# Mutating a minibinder against an antibiotic biosynthesis monooxygenase

The target was an antibiotic biosynthesis monooxygenase from Micrococcales, possibly a single domain of the full protein, and the binder was a 63-residue, three-helix minibinder.

Target sequence: MSVTAIATLTFKPECLEEAQEAVGRTLKFTRTFDGCLGVDVLIDRVDETRWLLVESWESAEHNAAYLSYRSSQGVKSELAPFLAGPPSVAKYDLSHV

Starting binder: QESYEARFRRAARKVFEWLQRNGGADDDELYRYAKRVVREELRGDDFDETPDIARLLFLLFYP

Folding the sequences together gives this model.
């Protein structure tokens, strides 16, 4: 069963150009990982510092494998210097309603 | 009484801000600090903090 992960990111306004570049590099990797069905980047129409990353995964297991891989690499996010605070992430099942 | 969600958000901000100040910290230093923050903010004495530490670290490196 597919899973959608929605990350809410708030960037420092002075870092938006650098953040766009860093998100682009990061998502090139994410989009090629086994089980990733795609990632949509949504930018709030009122506050351009607030972004949503809407990630679609084939299953909860594929999403978990991706997160385990990221963790095992010991690599700090290159987005962290540009964030105004910690991300938040929520996970959803896809409904066909 | 403060909810788990509020305590988790405070823990996440605390570790996030620490990492901003300590950009040269290695993974062991980060893990030790995150463990301390999780123990302080999220659980009692008999609590297994490992799932909360993992959840917090995934958040900081996400995506």
């Amino acid at each position: 069963m597919s899973v959608t992960a929605i990350a809410t990111l708030t960037f420092k306004p002075e870092c938006l150009e650098e953040a766009q570049e860093a998100v682009g590099r990061t998502l090139k990797f994410t989009r090629t990982f086994d089980g990733c069905l795609g990632v949509d980047v949504l930018i709030d129409r009122v506050d351009e510092t607030r972004w949503l990353l809407v990630e679609s995964w084939e299953s909860a297991e594929h999403n978990a494998a991706y997160l385990s891989y990221r963790s095992s690499q010991g690599v700090k996010s290159e987005l962290a210097p540009f964030l105004a605070g910690p991300p938040s992430v929520a996970k959803y099942d896809l409904s066909h309603v | 009484q403060e909810s788990y969600e509020a305590r988790f958000r405070r823990a996440a901000r605390k570790v996030f801000e620490w990492l901003q100040r300590n950009g040269g910290a290695d993974d062991d230093e980060l893990y030790r600090y995150a463990k301390r923050v999780v123990r302080e903010e999220l659980r009692g004495d008999d609590f297994d903090e490992t799932p909360d530490i993992a959840r917090l670290l995934f958040l900081l490196f996400y995506p």

The site combined a long target loop, roughly G74 to P87, with neighbouring strands and helices. Binder helix 1 lay against target L83 to P86, helix 3 touched target L67, S71 and P87 to V89, and the C-terminal tail reached target A7, L53 and E55.

Nothing was measured in a lab: both the structures and the calls on each effect were computed. Each mutant was made from, and compared with, the working design, meaning the best one so far.

## 1. F16Y and F61W

Binder F16, in helix 1, lay across target L83 to P86. Binder F61, in helix 3, rested on target V75 to S77 and hydrogen-bonded to R70 through its own backbone. The predicted effect was negative. No reliable binding pose emerged, so neither of these conservative aromatic swaps could be singled out.

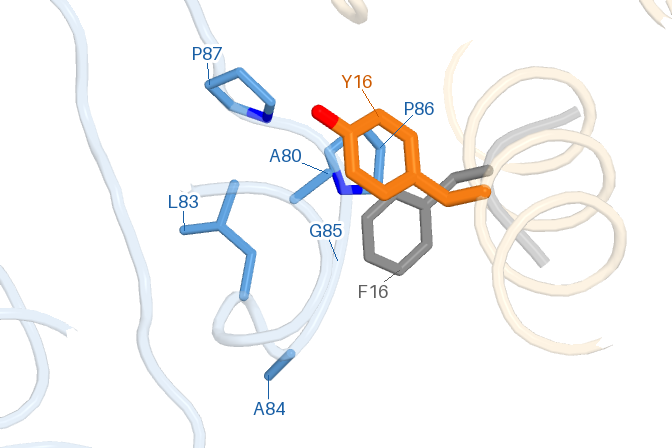
Binder F16Y near target L83 to P87, with the old side chain gray, the new one orange and target residues blue. Here and below, any dashes link polar atoms that lie close in one sampled model; the text counts only contacts that most of the models share.

## 2. R13Y and F16V

Both mutations fell in helix 1, where binder R13 touched target P86 and F16 covered target L83 to P86. The pair was predicted to weaken binding, and the binder's placement became uncertain. Valine may have been too short to cover that loop, though R13Y could also have contributed.

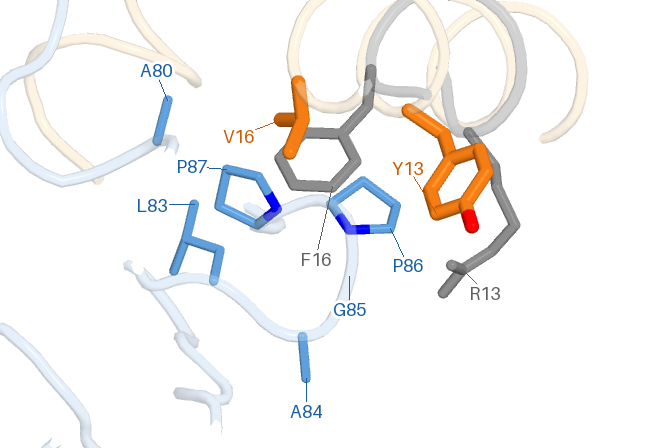
Binder F16V and R13Y beside target A80 and L83 to P87.

## 3. F16I and L19G

This mutant exchanged the binder's F16 ring on the same loop for isoleucine and removed the side chain of L19, a helix 1 residue without steady target contact. It was predicted to be deleterious and gave no dependable pose. Losing the flat ring was a plausible cause, as was glycine's tendency to destabilize helices.

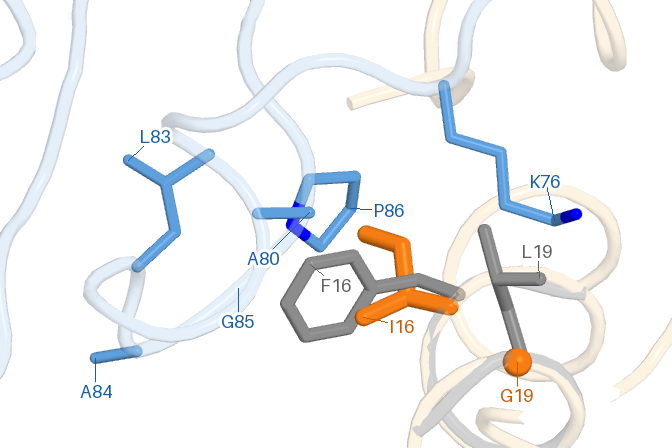
Binder F16I and L19G, laid onto the earlier design's pose, near target K76, A80 and L83 to P86.

## 4. F58N and Y62K

Binder F58, in helix 3, leaned on target L67 and S71. In the tail, Y62 touched target A7, E55 and V89, with a hydrogen bond to E55. The mutant was predicted to be neutral and was not kept.

N58 hydrogen-bonded to target S71, while K62 moved against target R70 and S71 and bonded to the G74 and V75 backbone. Binder D27, L30 and L60 also gained contacts, while Q20 lost its bond to target A80. The gains may have offset the loss of both rings.

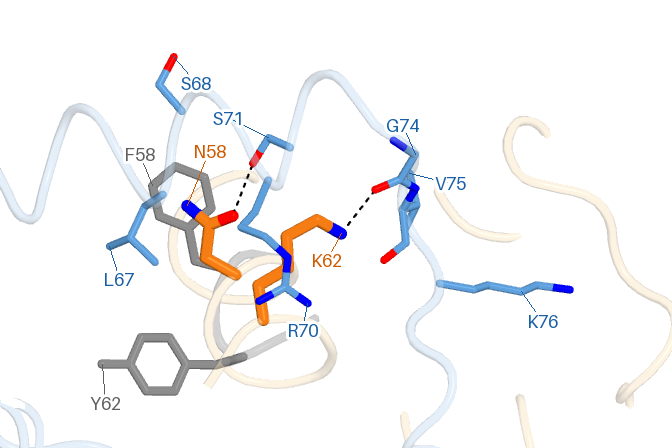
Binder Y62K and F58N with target L67, R70, S71, G74 and V75.

## 5. E17R and Y62A

Binder E17, in helix 1, had no regular target partner, whereas Y62 reached target A7, E55 and V89. Here the predicted effect was negative, with no trustworthy pose. Unlike lysine, alanine could offer no replacement side-chain hydrogen bonds, although the charge reversal at 17 might also have mattered.

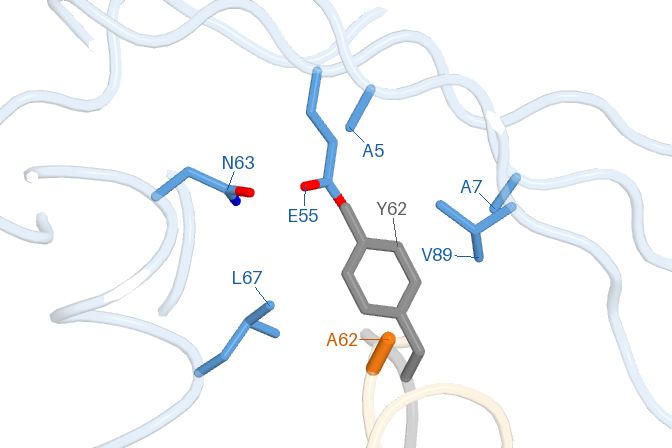
Binder Y62A among target A7, E55, L67 and V89.

## 6. F58N and P63V

Binder F58 lay on target L67 and S71. The terminal P63 touched target T26, L53 and L79, and its backbone bonded to R70. Together the mutations were predicted to strengthen binding, and this became the working design.

V63 kept the target L53, L79 and R70 contacts and traded T26 for L9, while N58 only grazed target L67. Binder D27 and L30 gained target V75, and L60 gained target P86, as in mutant 4, which shared F58N. Valine may have fitted the hydrophobic patch better than rigid proline, but neither mutation was tested alone.

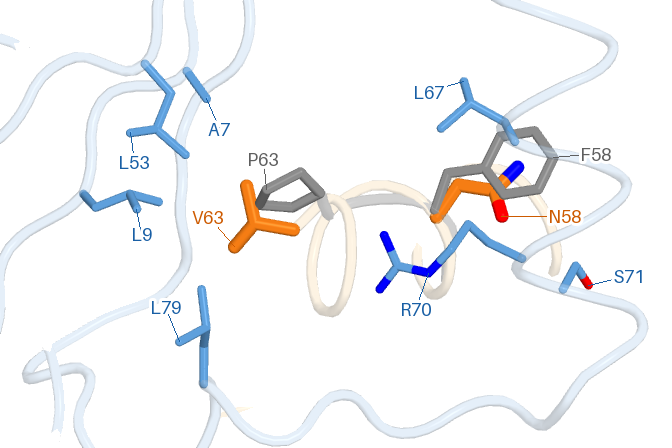
Binder P63V and F58N with target L9, L53, L67, R70 and L79.

## 7. A25Q and Y62H

Binder A25, in a loop, used its backbone to bond to target K76. Y62 now touched target A7, E55, L67 and V89 and hydrogen-bonded to E55 and N63. This combination was predicted to be deleterious.

H62 retained only target E55 and V89, Q25 scarcely reached target K76, and the new packing by binder D27, L30 and L60 disappeared. Either the smaller ring or a disturbed binder loop could have been responsible.

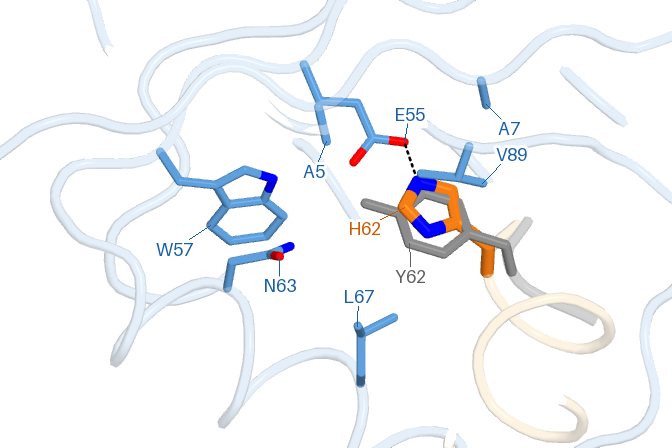
Binder Y62H near target A7, E55, N63, L67 and V89.

## 8. R13W

Binder R13 touched only target P86. Tryptophan there was predicted to be beneficial and was carried forward.

W13 covered target G85 as well as P86, and binder R9, a helical turn away, gained packing against target P86 and hydrogen bonds to the P86 and P87 backbone. A broad indole probably suited the exposed glycine backbone and proline ring. As the only mutation, R13W earned the credit.

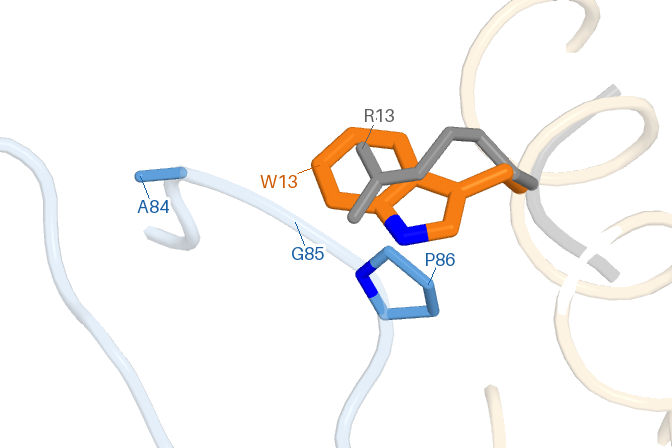
Binder R13W beside target A84, G85 and P86.

## 9. Y62V

In the new working design's model, binder Y62 rested only on target L67. Valine was predicted to weaken binding. It merely brushed target Y66 and R70, and binder F61 lost target S77, although N58 gained target L67. A short, branched side chain probably lacked the reach needed from this tail position.

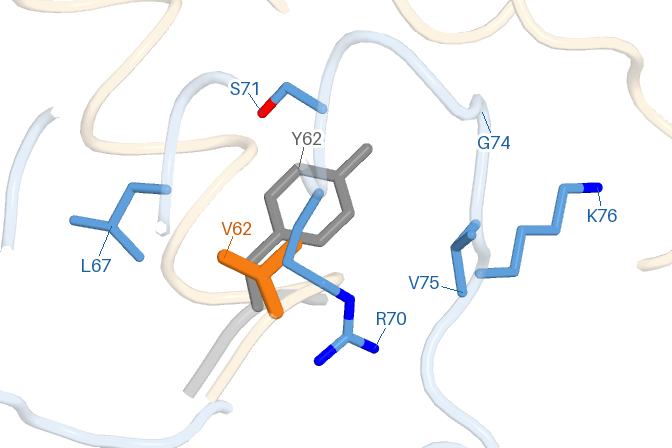
Binder Y62V with target L67, R70, S71 and G74 to K76.

## 10. D27L

Binder D27, in helix 2, sat against target V75. The predicted effect of leucine was strongly negative, and the complex could not be modelled with confidence. The old contact alone did not explain this, since leucine normally suits a valine neighbour. Aspartate may have stabilized the start of its helix or favored the nearby polar target backbone.

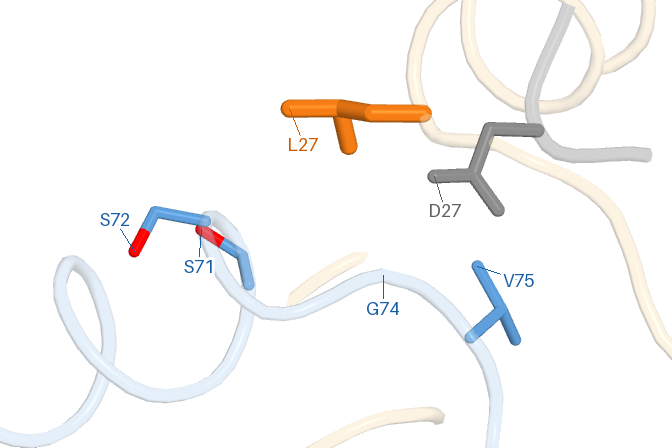
Binder D27L near target S71, S72, G74 and V75.

## 11. R9K and V63N

Binder R9 lay against target P86 and hydrogen-bonded to S88 and the P86 and P87 backbone. Binder V63 touched target L53 and L79. The mutant was predicted to be highly deleterious.

K9 held no steady contact, and N63 left the leucines for target T26 and a backbone bond to R70. Lysine keeps the charge but lacks arginine's planar array of donors, and asparagine suits hydrophobic surroundings poorly, so both may have hurt.

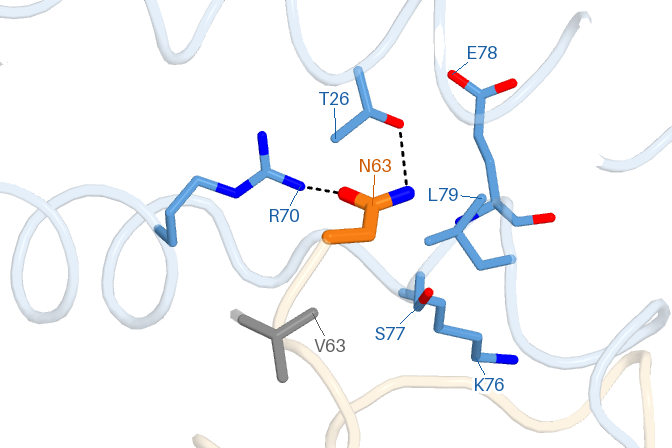
Binder V63N, with the old binder laid onto the new pose, near target T26, R70 and L79.

## 12. W13E and Y62A

Binder W13 covered target G85 and P86, and Y62 touched target L67. Replacing both was predicted to weaken binding greatly. E13 kept only target P86, A62 made glancing contacts, and binder Q20 lost a hydrogen bond to target K12. Removing aromatic surface from separate parts of the interface was the likely cost.

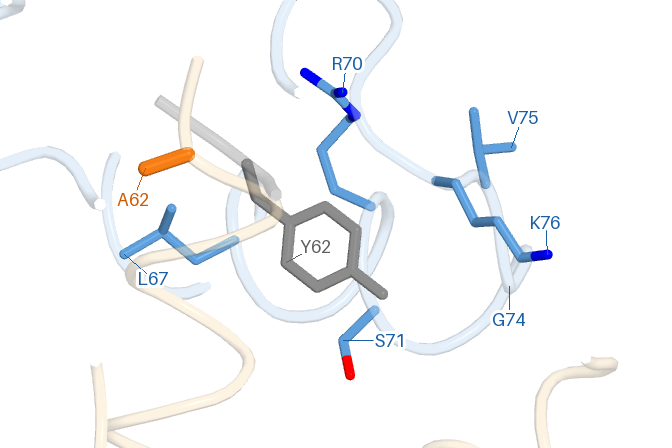
Binder Y62A with target L67, R70, S71 and V75.

## 13. W13R and Y62S

This mutant returned binder W13, on target G85 and P86, to arginine and changed Y62, on target L67, to serine. A large negative effect was predicted.

R13 touched only target P86, and S62 hardly engaged the target. Binder R9 lost the contacts it had gained in mutant 8, which suggested that tryptophan helped position it, though the serine's share of the loss was unknown.

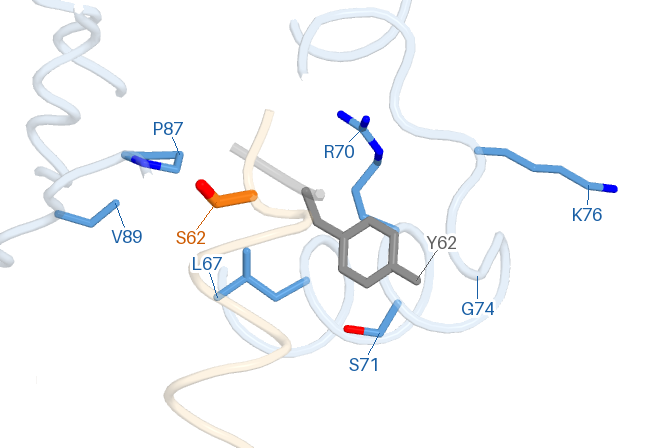
Binder Y62S near target L67, R70, P87 and V89.

## 14. A54Q and F61N

In helix 3, binder A54 had no lasting target contact, while F61 lay along target V75 to S77 with its backbone bonded to R70. The predicted effect was positive, and both mutations entered the working design.

N61 kept that bond and the target S77 contact and added a side-chain hydrogen bond to R70. Q54 only skimmed target S71. Binder D27 bonded to the target K76 backbone, while L30 and L57 gained target K76 and V75, respectively. A smaller polar residue at 61 may have let the target loop settle closer, but A54Q could not be ruled out.

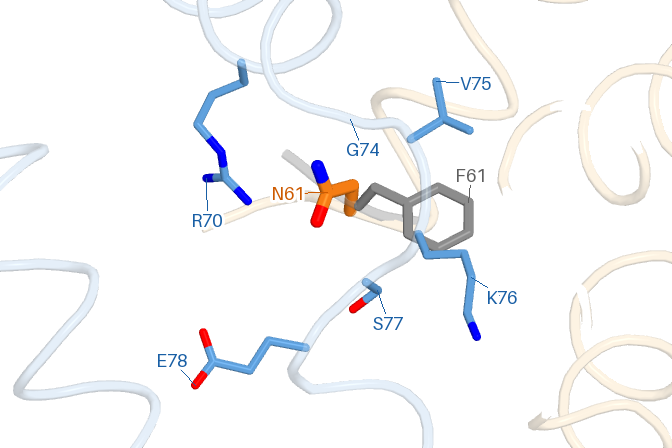
Binder F61N with target R70 and G74 to E78.

## 15. L59F and Y62F

Binder L59, in helix 3, touched target P87 to V89. Y62 was again modelled against target A7, E55, L67 and V89, hydrogen-bonded to E55. The pair was predicted to be strongly deleterious.

F62, lacking the hydroxyl, kept only target A7 and V89. F59 retained its neighbours, but binder R9 lost target P86 and S88. The missing E55 bond, crowding of R9 by F59, or both probably outweighed a new bond from binder Q54 to target S71.

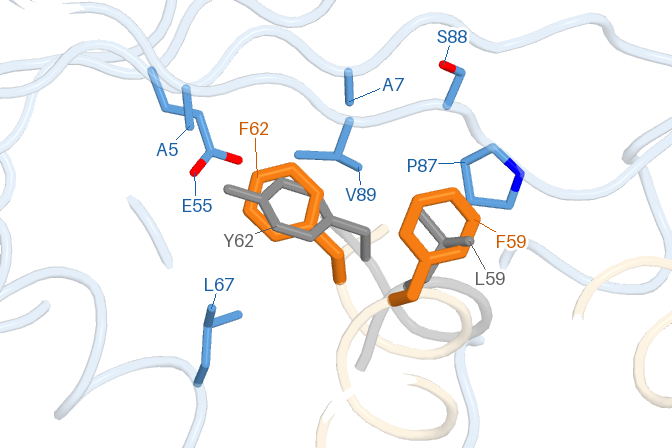
Binder Y62F and L59F among target A7, E55, L67 and P87 to V89.

## 16. G23Q and Y62N

The backbone of binder G23, in a loop, bonded to target K76, and Y62 occupied its site by target E55. These mutations were predicted to weaken binding.

N62 shifted to target L67 and R70. Q23 barely met target K76, which binder D27 and L30 also lost, although N61 gained contacts. Glycine may have allowed a loop shape that glutamine disfavored, and asparagine was probably too short to reach E55.

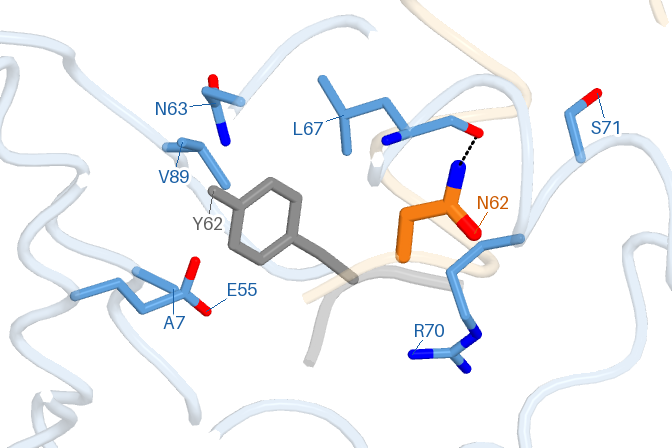
Binder Y62N near target E55, L67, R70 and V89.

## 17. R9H and L60A

Binder R9 hydrogen-bonded along target P86 to S88. L60, in helix 3, touched target P86 and bonded through its backbone to S77. The predicted effect was sharply negative.

H9 had no stable partner, A60 only brushed target S77, and binder Q20, G23 and D27 lost hydrogen bonds. Shortening both side chains around target P86 seemed to loosen the wider interface.

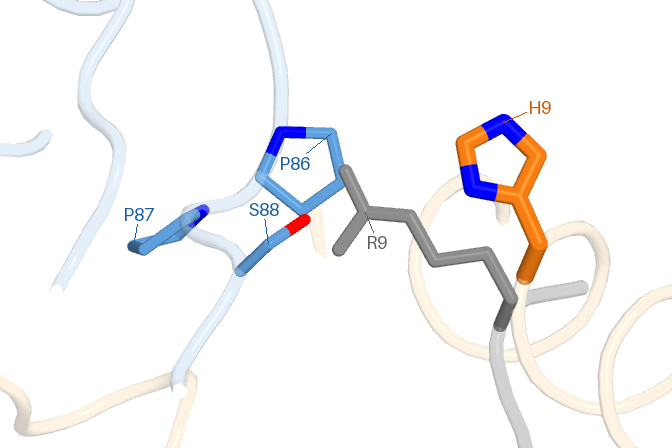
Binder R9H beside target P86, P87 and S88.

## 18. Q20H and L60F

Binder Q20, in helix 1, hydrogen-bonded to target K12 and the A80 backbone, while L60 contacted target S77 and P86. The mutant was predicted to be deleterious.

H20 kept only target A80, and F60 only target P86. Binder V63 gained contacts, but G23 and D27 lost their bonds to target K76. Histidine may have bridged less well than glutamine, or the bulkier F60 may have displaced the target loop.

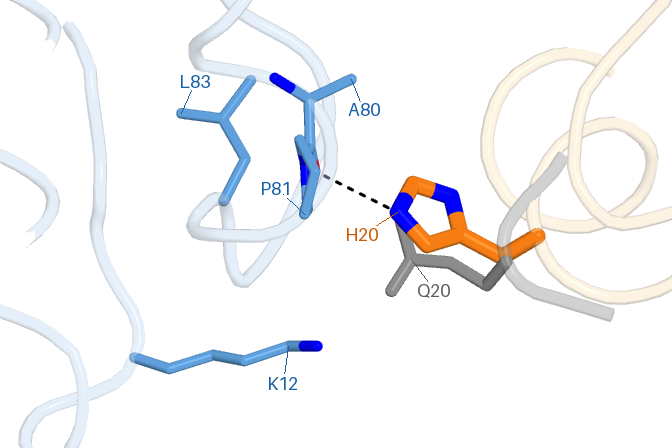
Binder Q20H with target K12, A80, P81 and L83.

## What the predictions favored

The best design was mutant 14, which carried R13W, A54Q, F58N, F61N and P63V. It had a confidently modelled interface and was predicted to bind far better than the start.

Final binder: QESYEARFRRAAWKVFEWLQRNGGADDDELYRYAKRVVREELRGDDFDETPDIQRLLNLLNYV

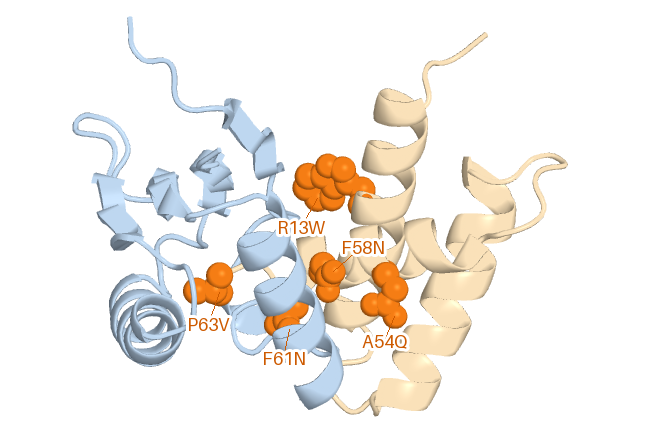
The final complex, with the target pale blue, the binder pale orange and side chains that differ from the start as orange spheres.

Along target L83 to V89, the predictions favored broad aromatics at binder 13 and 16, arginine at 9 for hydrogen bonds to the target backbone, and leucines at 59 and 60. W13 had the cleanest evidence, since the others were changed only in pairs. Nearby, binder Q20 bridged target K12 and A80.

Around target R70 to S77, they favored small or polar binder residues: G23 and A25 for backbone bonds, aspartate at 27 and asparagine at 61. In the tail, they favored tyrosine at 62, able to reach target E55, and a compact hydrophobic valine at 63 near target L79.

The clearest things to avoid were leucine at binder 27 and valine at 62, each tested alone. Paired mutations also argued against replacing R9, W13 or F16, and against short side chains or phenylalanine at 62. Only lysine at 62, alongside F58N and with different target partners, was predicted to break even.